The target was the Activator of Hsp90 ATPase homologue 1/2-like C-terminal domain-containing protein from Actinomycetes.

Target sequence: MDTLDITRTIDINAPIQRVWDALTKAELIAQWFGDEAELEAIPGGTGFFGWNAHGKFRVVVESADAPHTLVYRWAHREADADPTPENSTVVRFELTEIEGGTRLDLCEKGFENLADPQTAQAENTGGWAAELDDLVAYLQVSM

Starting nanobody, numbered sequentially: EVQLVESGGGLVQAGGSLRLSCVASGISERLKEAAWYRQPPGNERDWVATITHFFTKYADSVKGRFTVSRDNAKNTLYLQMNSLEPEDTATYYCWDGRRKIWGQGTLVTVSS

Modelled complex:
């Protein structure tokens, strides 16, 4: 039986602090992930990720250990709702310095608790593939 | 200048199908967040469907009949409309959610 967890590793030609800022600073998040963001990148901090065509989806930060680890619960199944196990998953980013840049490891867990686990997992797998490509493009053109 | 151009509208009998296209031109960036709206004659513009990298969502009135999709290589958004009813008669508009711009619209007429 295959797990529904998402895992993905990419290597980014950018210093670890620039990658960290793009994951944690709201104005930078909005350059590659959705249209609008708020995020208090500390344990227990809150925020949202917003898409003009879809809505705003609340986030609660579980841990943030700059510049290496960011973990948050993201209620991507229900706009404008507090995160619950039934409307959210947990996203973990791990950043590691490598020669010439930064390795980003993504892990997303908790799909089994959603009403439509296989659909949600497939959507987010494609979504992360596309959005991480946008992150890489953003970091290559920005300071 | 960024423009959205819809096409594929026309006259179709009830029960038929049409496929609408929306091509984004004048931009180097992909159309990554988009929606379809429709405006029935004499009425306000109603939301039909949204597609982003993560999400696909439909109005209840079209669920199961309409499918939104996209071709990123062609920077094109599609709306496949099946089992059309006269109530689906409207001008259909593409909306770029990130840039907040509208297309010019394409008329769909569903006759009984």
């Amino acid at each position: 039986m295959d797990t529904l967890d998402i895992t993905r590793t990419i290597d980014i030609n950018a210093p670890i602090q620039r990658v960290w800022d793009a994951l944690t600073k709201a104005e930078l998040i909005a350059q590659w992930f959705g249209d609008e963001a708020e995020l208090e990148a500390i344990p227990g901090g809150t925020g949202f990720f917003g898409w003009n065509a879809h809505g705003k989806f609340r986030v609660v930060v579980e841990s943030a250990d700059a510049p290496h680890t960011l973990v948050y619960r993201w209620a991507h199944r229900e706009a404008d709702a507090d995160p619950t196990p039934e409307n959210s998953t947990v996203v973990r980013f791990e950043l590691t310095e490598i020669e010439g840049g930064t390795r980003l490891d993504l892990c997303e867990k908790g799909f089994e608790n959603l009403a439509d686990p296989q659909t949600a997992q497939a959507e987010n797998t494609g979504g992360w593939a596309a959005e991480l490509d946008d992150l890489v493009a953003y970091l290559q053109v920005s300071m | 200048e960024v423009q959205l151009v819809e096409s594929g509208g026309g006259l179709v009998q009830a029960g038929g199908s049409l496929r609408l296209s929306c091509v984004a031109s004048g931009i180097s960036e992909r159309l990554k967040e988009a929606a379809w709206y429709r405006q029935p004659p004499g009425n306000e513009r109603d939301w039909v469907a949204t597609i982003t990298h993560f999400f696909t969502k439909y109005a209840d009135s079209v669920k199961g009949r309409f499918t939104v999709s996209r071709d990123n290589a062609k920077n094109t958004l599609y709306l496949q409309m099946n089992s059309l009813e006269p109530e689906d008669t409207a001008t259909y508009y593409c909306w770029d959610g990130r840039r907040k711009i509208w297309g010019q619209g394409t008329l769909v007429t569903v006759s009984s």

All structures and effects on binding described here were predicted by computation, and none was measured in a laboratory.

The first trial, Thr50Asp, replaced a CDR2 threonine that rested against target Ala53 and hydrogen-bonded to its backbone. The change severely compromised predicted affinity, so the starting design remained the reference, the best design so far. Aspartate only grazed target Ala53 and His54, and binder Lys32 lost its salt bridges, suggesting that a carboxylate fitted poorly here.

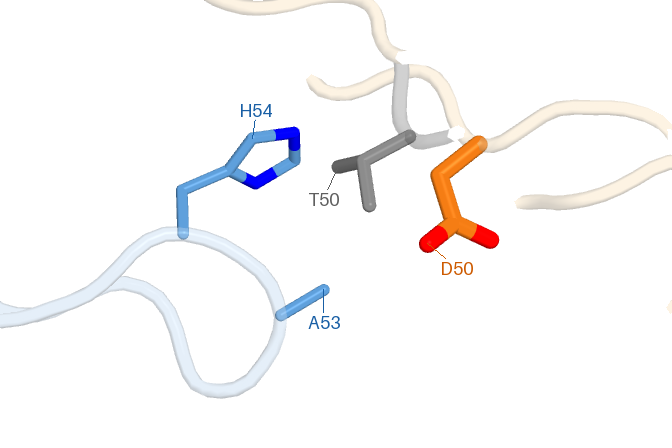
Thr50Asp beside target Ala53 and His54, with the old side chain gray, the new one orange and target residues blue. Dashes in these pictures mark polar contacts in a single prediction; only those that persist from model to model count as bonds in the text.

Lys32Asn removed a CDR1 lysine that formed salt bridges with target Glu131 and Asp134 and bonded to the Trp32 backbone. The change appeared to leave modelled affinity higher, and was carried forward. Asparagine lay against target Gly34 and hydrogen-bonded to Trp51 and Glu131. A compact amide probably suited this site better than a long, charged chain.

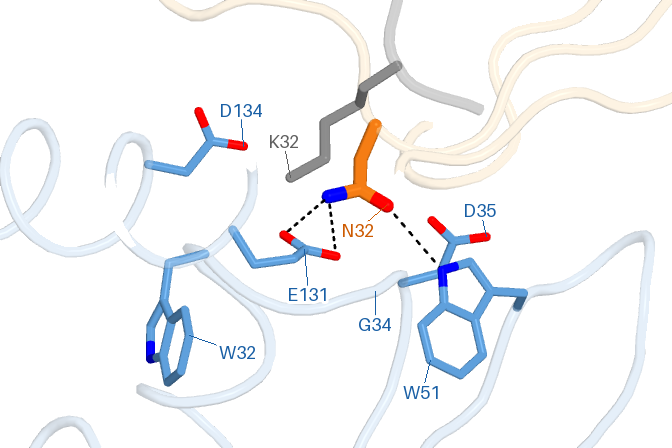
Lys32Asn among target Trp32, Gly34, Trp51, Glu131 and Asp134.

Thr52Pro/Phe55Arg altered CDR2 residues that touched target Trp51 and His54, respectively. Once the pair was introduced, the predicted interaction weakened greatly relative to the new reference. No reliable arrangement of the complex emerged. Proline may have distorted the loop, or arginine may have suited the aromatic surroundings poorly.

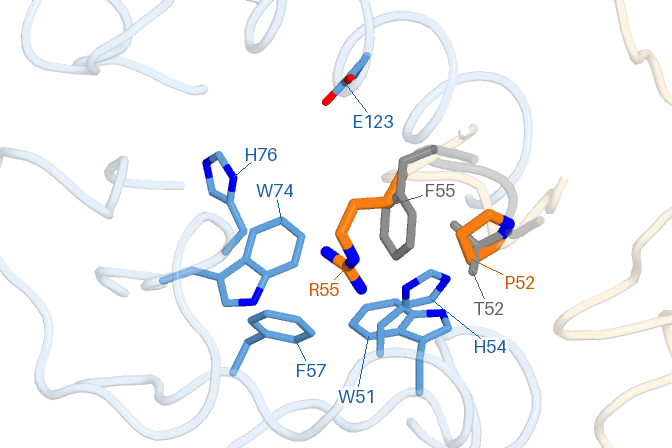
Thr52Pro/Phe55Arg near target Trp51, His54, Trp74 and Glu123.

In Arg30Phe/Lys57Tyr, the CDR1 arginine had paired with target Asp134 and bonded to the Ala130 backbone, while the CDR2 lysine had touched target His54. Introducing both changes lowered computed binding. Tyrosine added a hydrogen bond to target His54, but phenylalanine found no stable partner, so the lost salt bridge plausibly outweighed the new bond.

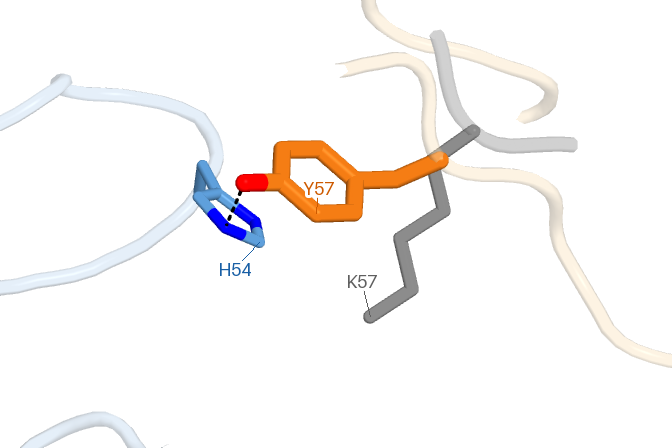
Lys57Tyr beside target His54.

Arg30Asn changed the same arginine alone, with its links to target Ala130 and Asp134. Against the reference, the predicted outcome was a large loss. Asparagine scarcely reached either residue, which implied that this acidic stretch of helix called for arginine's length and charge.

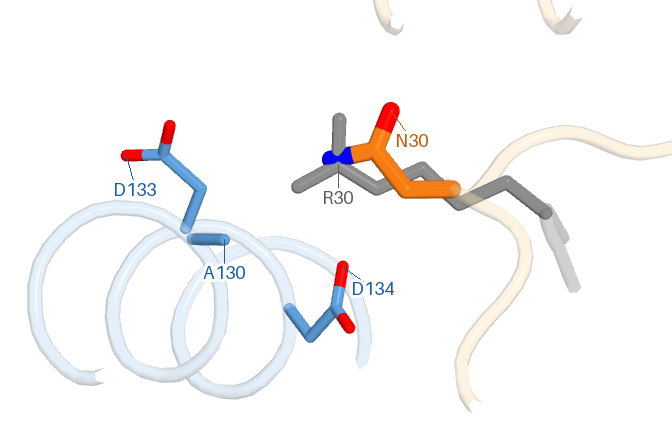
Arg30Asn near target Ala130, Asp133 and Asp134.

Gly97Pro/Arg98Lys fell in CDR3, where the glycine backbone bonded to target Asn52 and the arginine engaged target Asp35 and the backbones of Ala30 and Gly34. So edited, the binder was expected to bind far less strongly. It could not be placed with confidence. Proline's rigidity or the loss of arginine's branched hydrogen-bonding group could have been responsible.

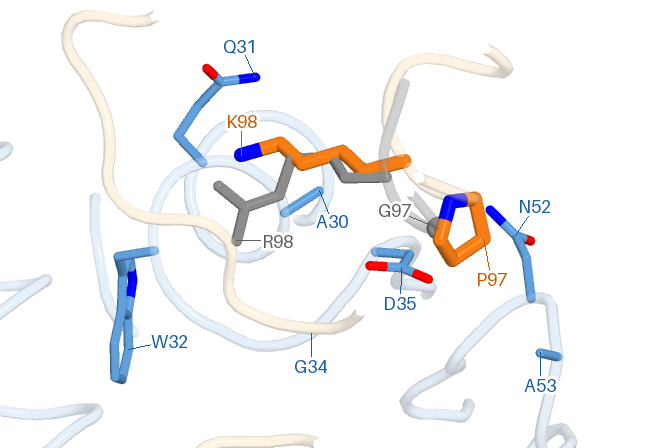
Gly97Pro/Arg98Lys superimposed on the reference pose, near target Ala30, Gly34, Asp35 and Asn52.

Glu29Ser/Glu33Ser replaced two CDR1 glutamates. Glu29 had no lasting contact, whereas Glu33 lay along target Trp51 to His54, close to the like-charged Asp35. The pair boosted predicted affinity and entered the reference. Ser29 remained unengaged, but Ser33 hydrogen-bonded to target Asp35 and the Ala53 backbone. Relief of charge repulsion was a likely reason, although neither change was tried alone.

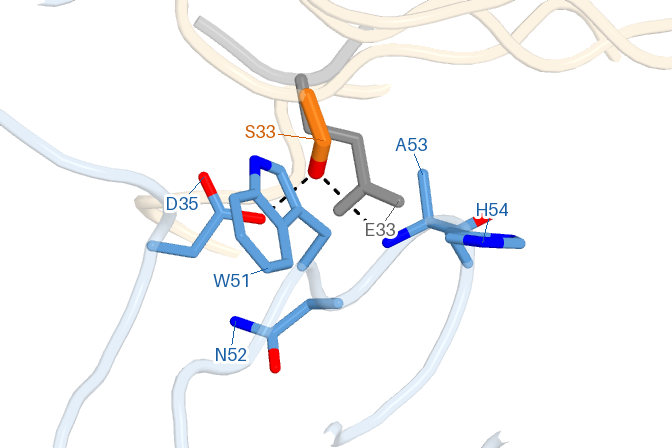
Glu33Ser among target Asp35, Trp51, Asn52, Ala53 and His54.

Arg98His exchanged the CDR3 arginine that leaned on target Asp35 and bonded to the Ala30 and Gly34 backbones. This seemed to leave computed affinity much lower. Histidine kept only the contacts with target Asp35, presumably being too short to reach the backbone beyond it.

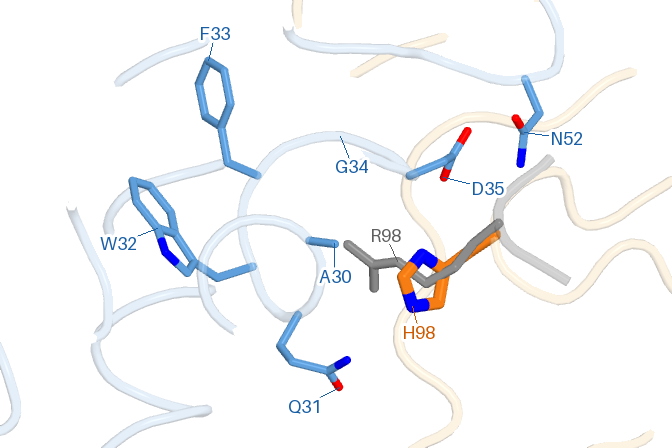
Arg98His near target Ala30, Gly34 and Asp35.

Phe54Tyr added a hydroxyl to the CDR2 ring seated among target Phe33, Trp51, Trp74, Asn124, Gly127 and Glu131. With tyrosine in place, the modelled interaction strengthened, and this design became the reference. The ring traded target Phe33 for Glu123 and hydrogen-bonded to Glu131, while binder framework residue Asn72 bonded to target Asp134. Tyrosine apparently supplied a polar anchor while preserving most of the packing.

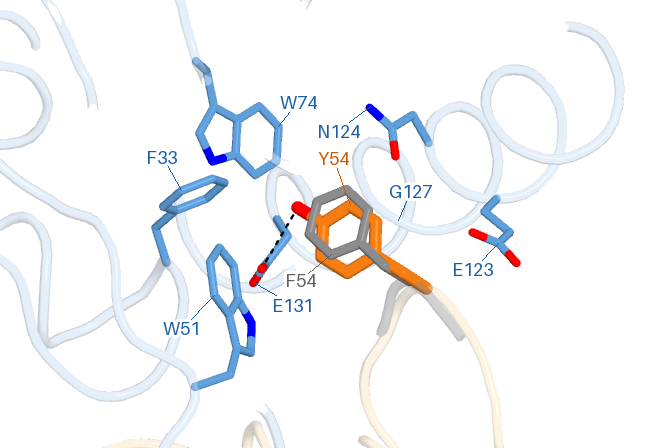
Phe54Tyr among target Phe33, Trp51, Trp74, Glu123 and Glu131.

Asn32Arg replaced the binder asparagine that touched target Gly34 and bonded to Trp51 and Glu131. Introducing it sharply lowered predicted binding. Arginine bonded instead to the backbones of target Ala30, Gln31 and Gly34, and binder Ser33 lost hydrogen bonds. As with the original lysine, a long cation seemed to fit less well.

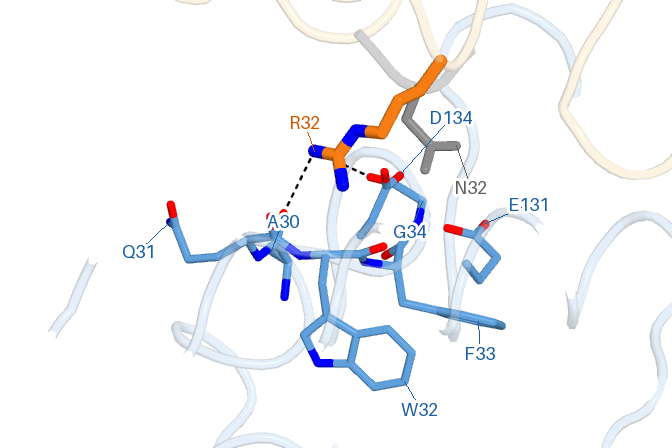
Asn32Arg near target Ala30, Gln31, Trp32, Gly34 and Glu131.

Ala34Gly/Tyr54Glu changed a CDR1 alanine that merely brushed target Ala53, together with the tyrosine lodged against target Trp51, Trp74 and Glu131. The computed result was a heavy loss relative to the reference. No dependable pose was found. Exchanging a ring for a negative charge near target glutamates was a plausible cause, but glycine may have contributed.

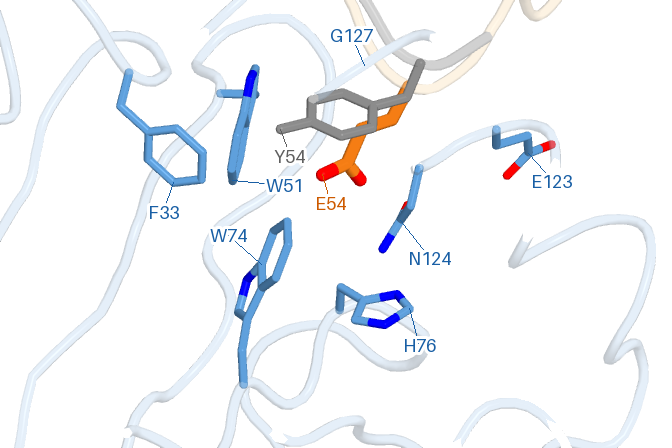
Tyr54Glu superimposed on the reference pose, near target Trp51, Trp74 and Glu123.

In His53Lys/Phe55Leu, the CDR2 histidine had touched target Ala130 and Glu131 and bonded to Asp134, while the phenylalanine had met target His54 and Glu123. The edited binder was predicted to bind much less strongly. Lysine gained salt bridges to target Glu131 and Asp134, and leucine kept the ring's partners, so local contacts did not explain the result. The cost may have arisen at binder Asn32, which lost its bonds to target Trp51 and Glu131.

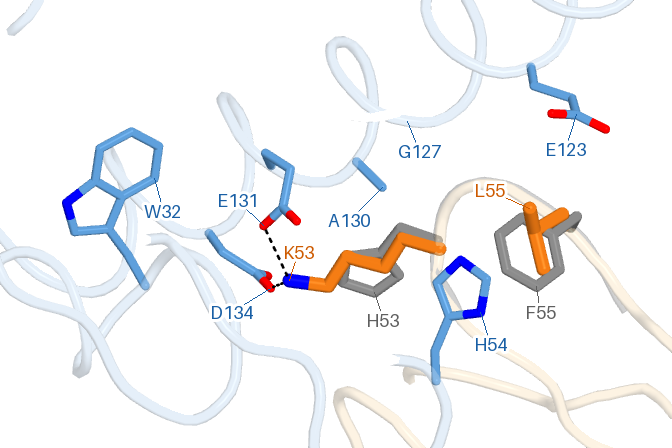
His53Lys/Phe55Leu near target His54, Glu123, Ala130, Glu131 and Asp134.

Ser33Thr added a methyl group to the binder serine that bonded to target Asp35 and nestled against Trp51, Asn52 and Ala53. The change compromised modelled affinity. Threonine retained only the bonds to target Asp35, suggesting little room for a branched side chain.

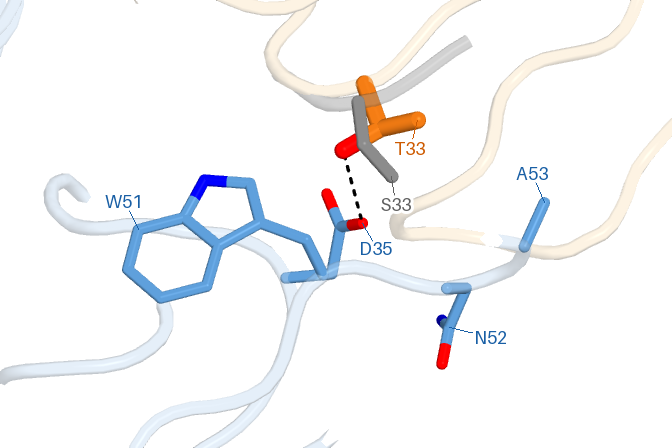
Ser33Thr among target Asp35, Trp51, Asn52 and Ala53.

Asn32Ala removed the binder amide that bonded to target Trp51 and Glu131. Predicted affinity appeared far lower. The complex was too uncertain for contacts to be assigned, but the result suggested that a small side chain was insufficient without asparagine's hydrogen bonds.

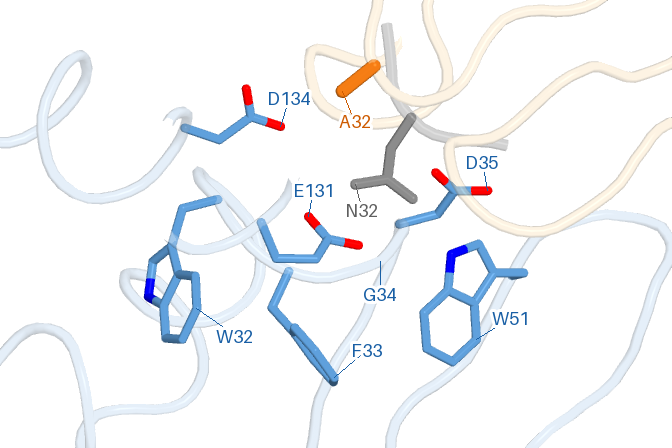
Asn32Ala near target Gly34, Trp51 and Glu131.

Ser29Leu/Tyr54Phe replaced a binder serine that now touched target Gln31 and the tyrosine bonded to target Glu131. Once both changes were made, the computed interaction weakened markedly. Leucine made no persistent contact, and phenylalanine packed in the pocket without the hydrogen bond. Reversing Phe54Tyr probably explained part of the loss, and leucine may have added to it.

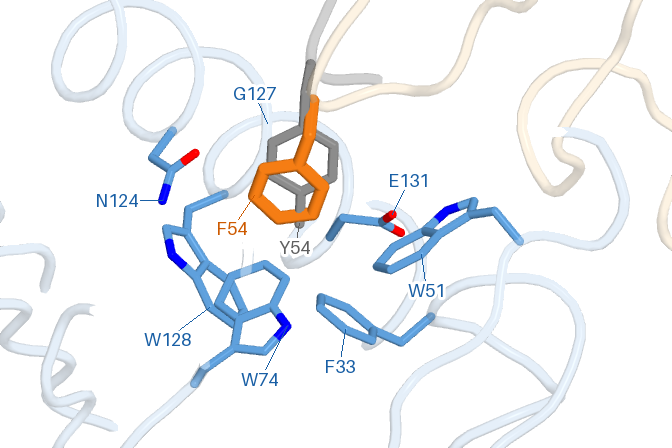
Tyr54Phe among target Phe33, Trp51, Trp74, Trp128 and Glu131.

Tyr54Asp substituted a short acid for the binder ring that lay against target Trp51, Trp74 and the helix bearing Glu123 and Glu131. Introducing it greatly lowered expected binding. No trustworthy pose resulted, as with the glutamate-containing variant, consistent with lost aromatic packing and repulsion between acids.

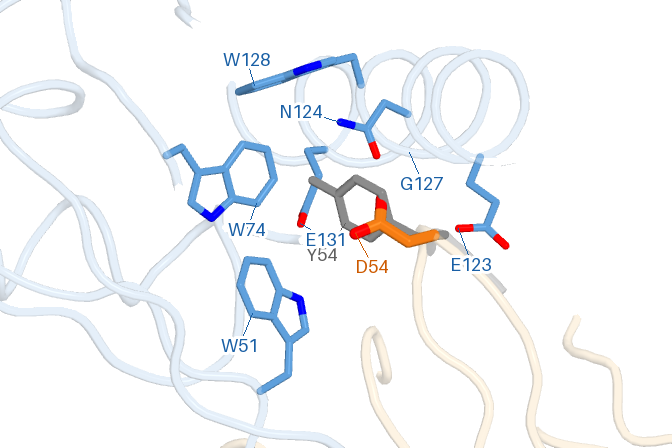
Tyr54Asp superimposed on the reference pose, near target Trp51, Trp74, Glu123 and Glu131.

The best design overall carried Glu29Ser/Lys32Asn/Glu33Ser/Phe54Tyr and was predicted to bind far more strongly than the starting nanobody.

Final sequence: EVQLVESGGGLVQAGGSLRLSCVASGISSRLNSAAWYRQPPGNERDWVATITHYFTKYADSVKGRFTVSRDNAKNTLYLQMNSLEPEDTATYYCWDGRRKIWGQGTLVTVSS

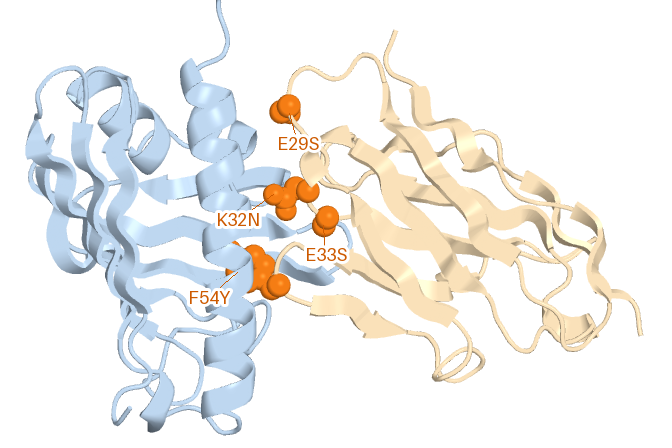
The final complex, with the target pale blue, the binder pale orange and the side chains that differ from the start as orange spheres.

Taken together, the predictions favored an aromatic ring at binder position 54, preferably tyrosine, to pack against target Trp51 and Trp74 and bond to Glu131. In CDR1 they favored compact, neutral hydrogen-bonding residues: asparagine at 32 for target Trp51 and Glu131, and serine at 33 for target Asp35 and the Asn52–Ala53 loop. Arginine was preferred at binder positions 30 and 98, where it reached target Asp133 and Asp134 and the backbones of Ala30 and Gly34, respectively.

The predictions disfavored acids at binder positions 50, 54 and probably 33, long cations or alanine at 32, branching at 33, and shorter replacements for either arginine. Prolines at 52 and 97 and replacements of binder His53 and Phe55 also fared poorly, though they were tried only in paired changes. Additional salt bridges did not by themselves ensure stronger predicted binding, which seemed to depend more on side chains that fitted without disturbing their neighbors' hydrogen bonds.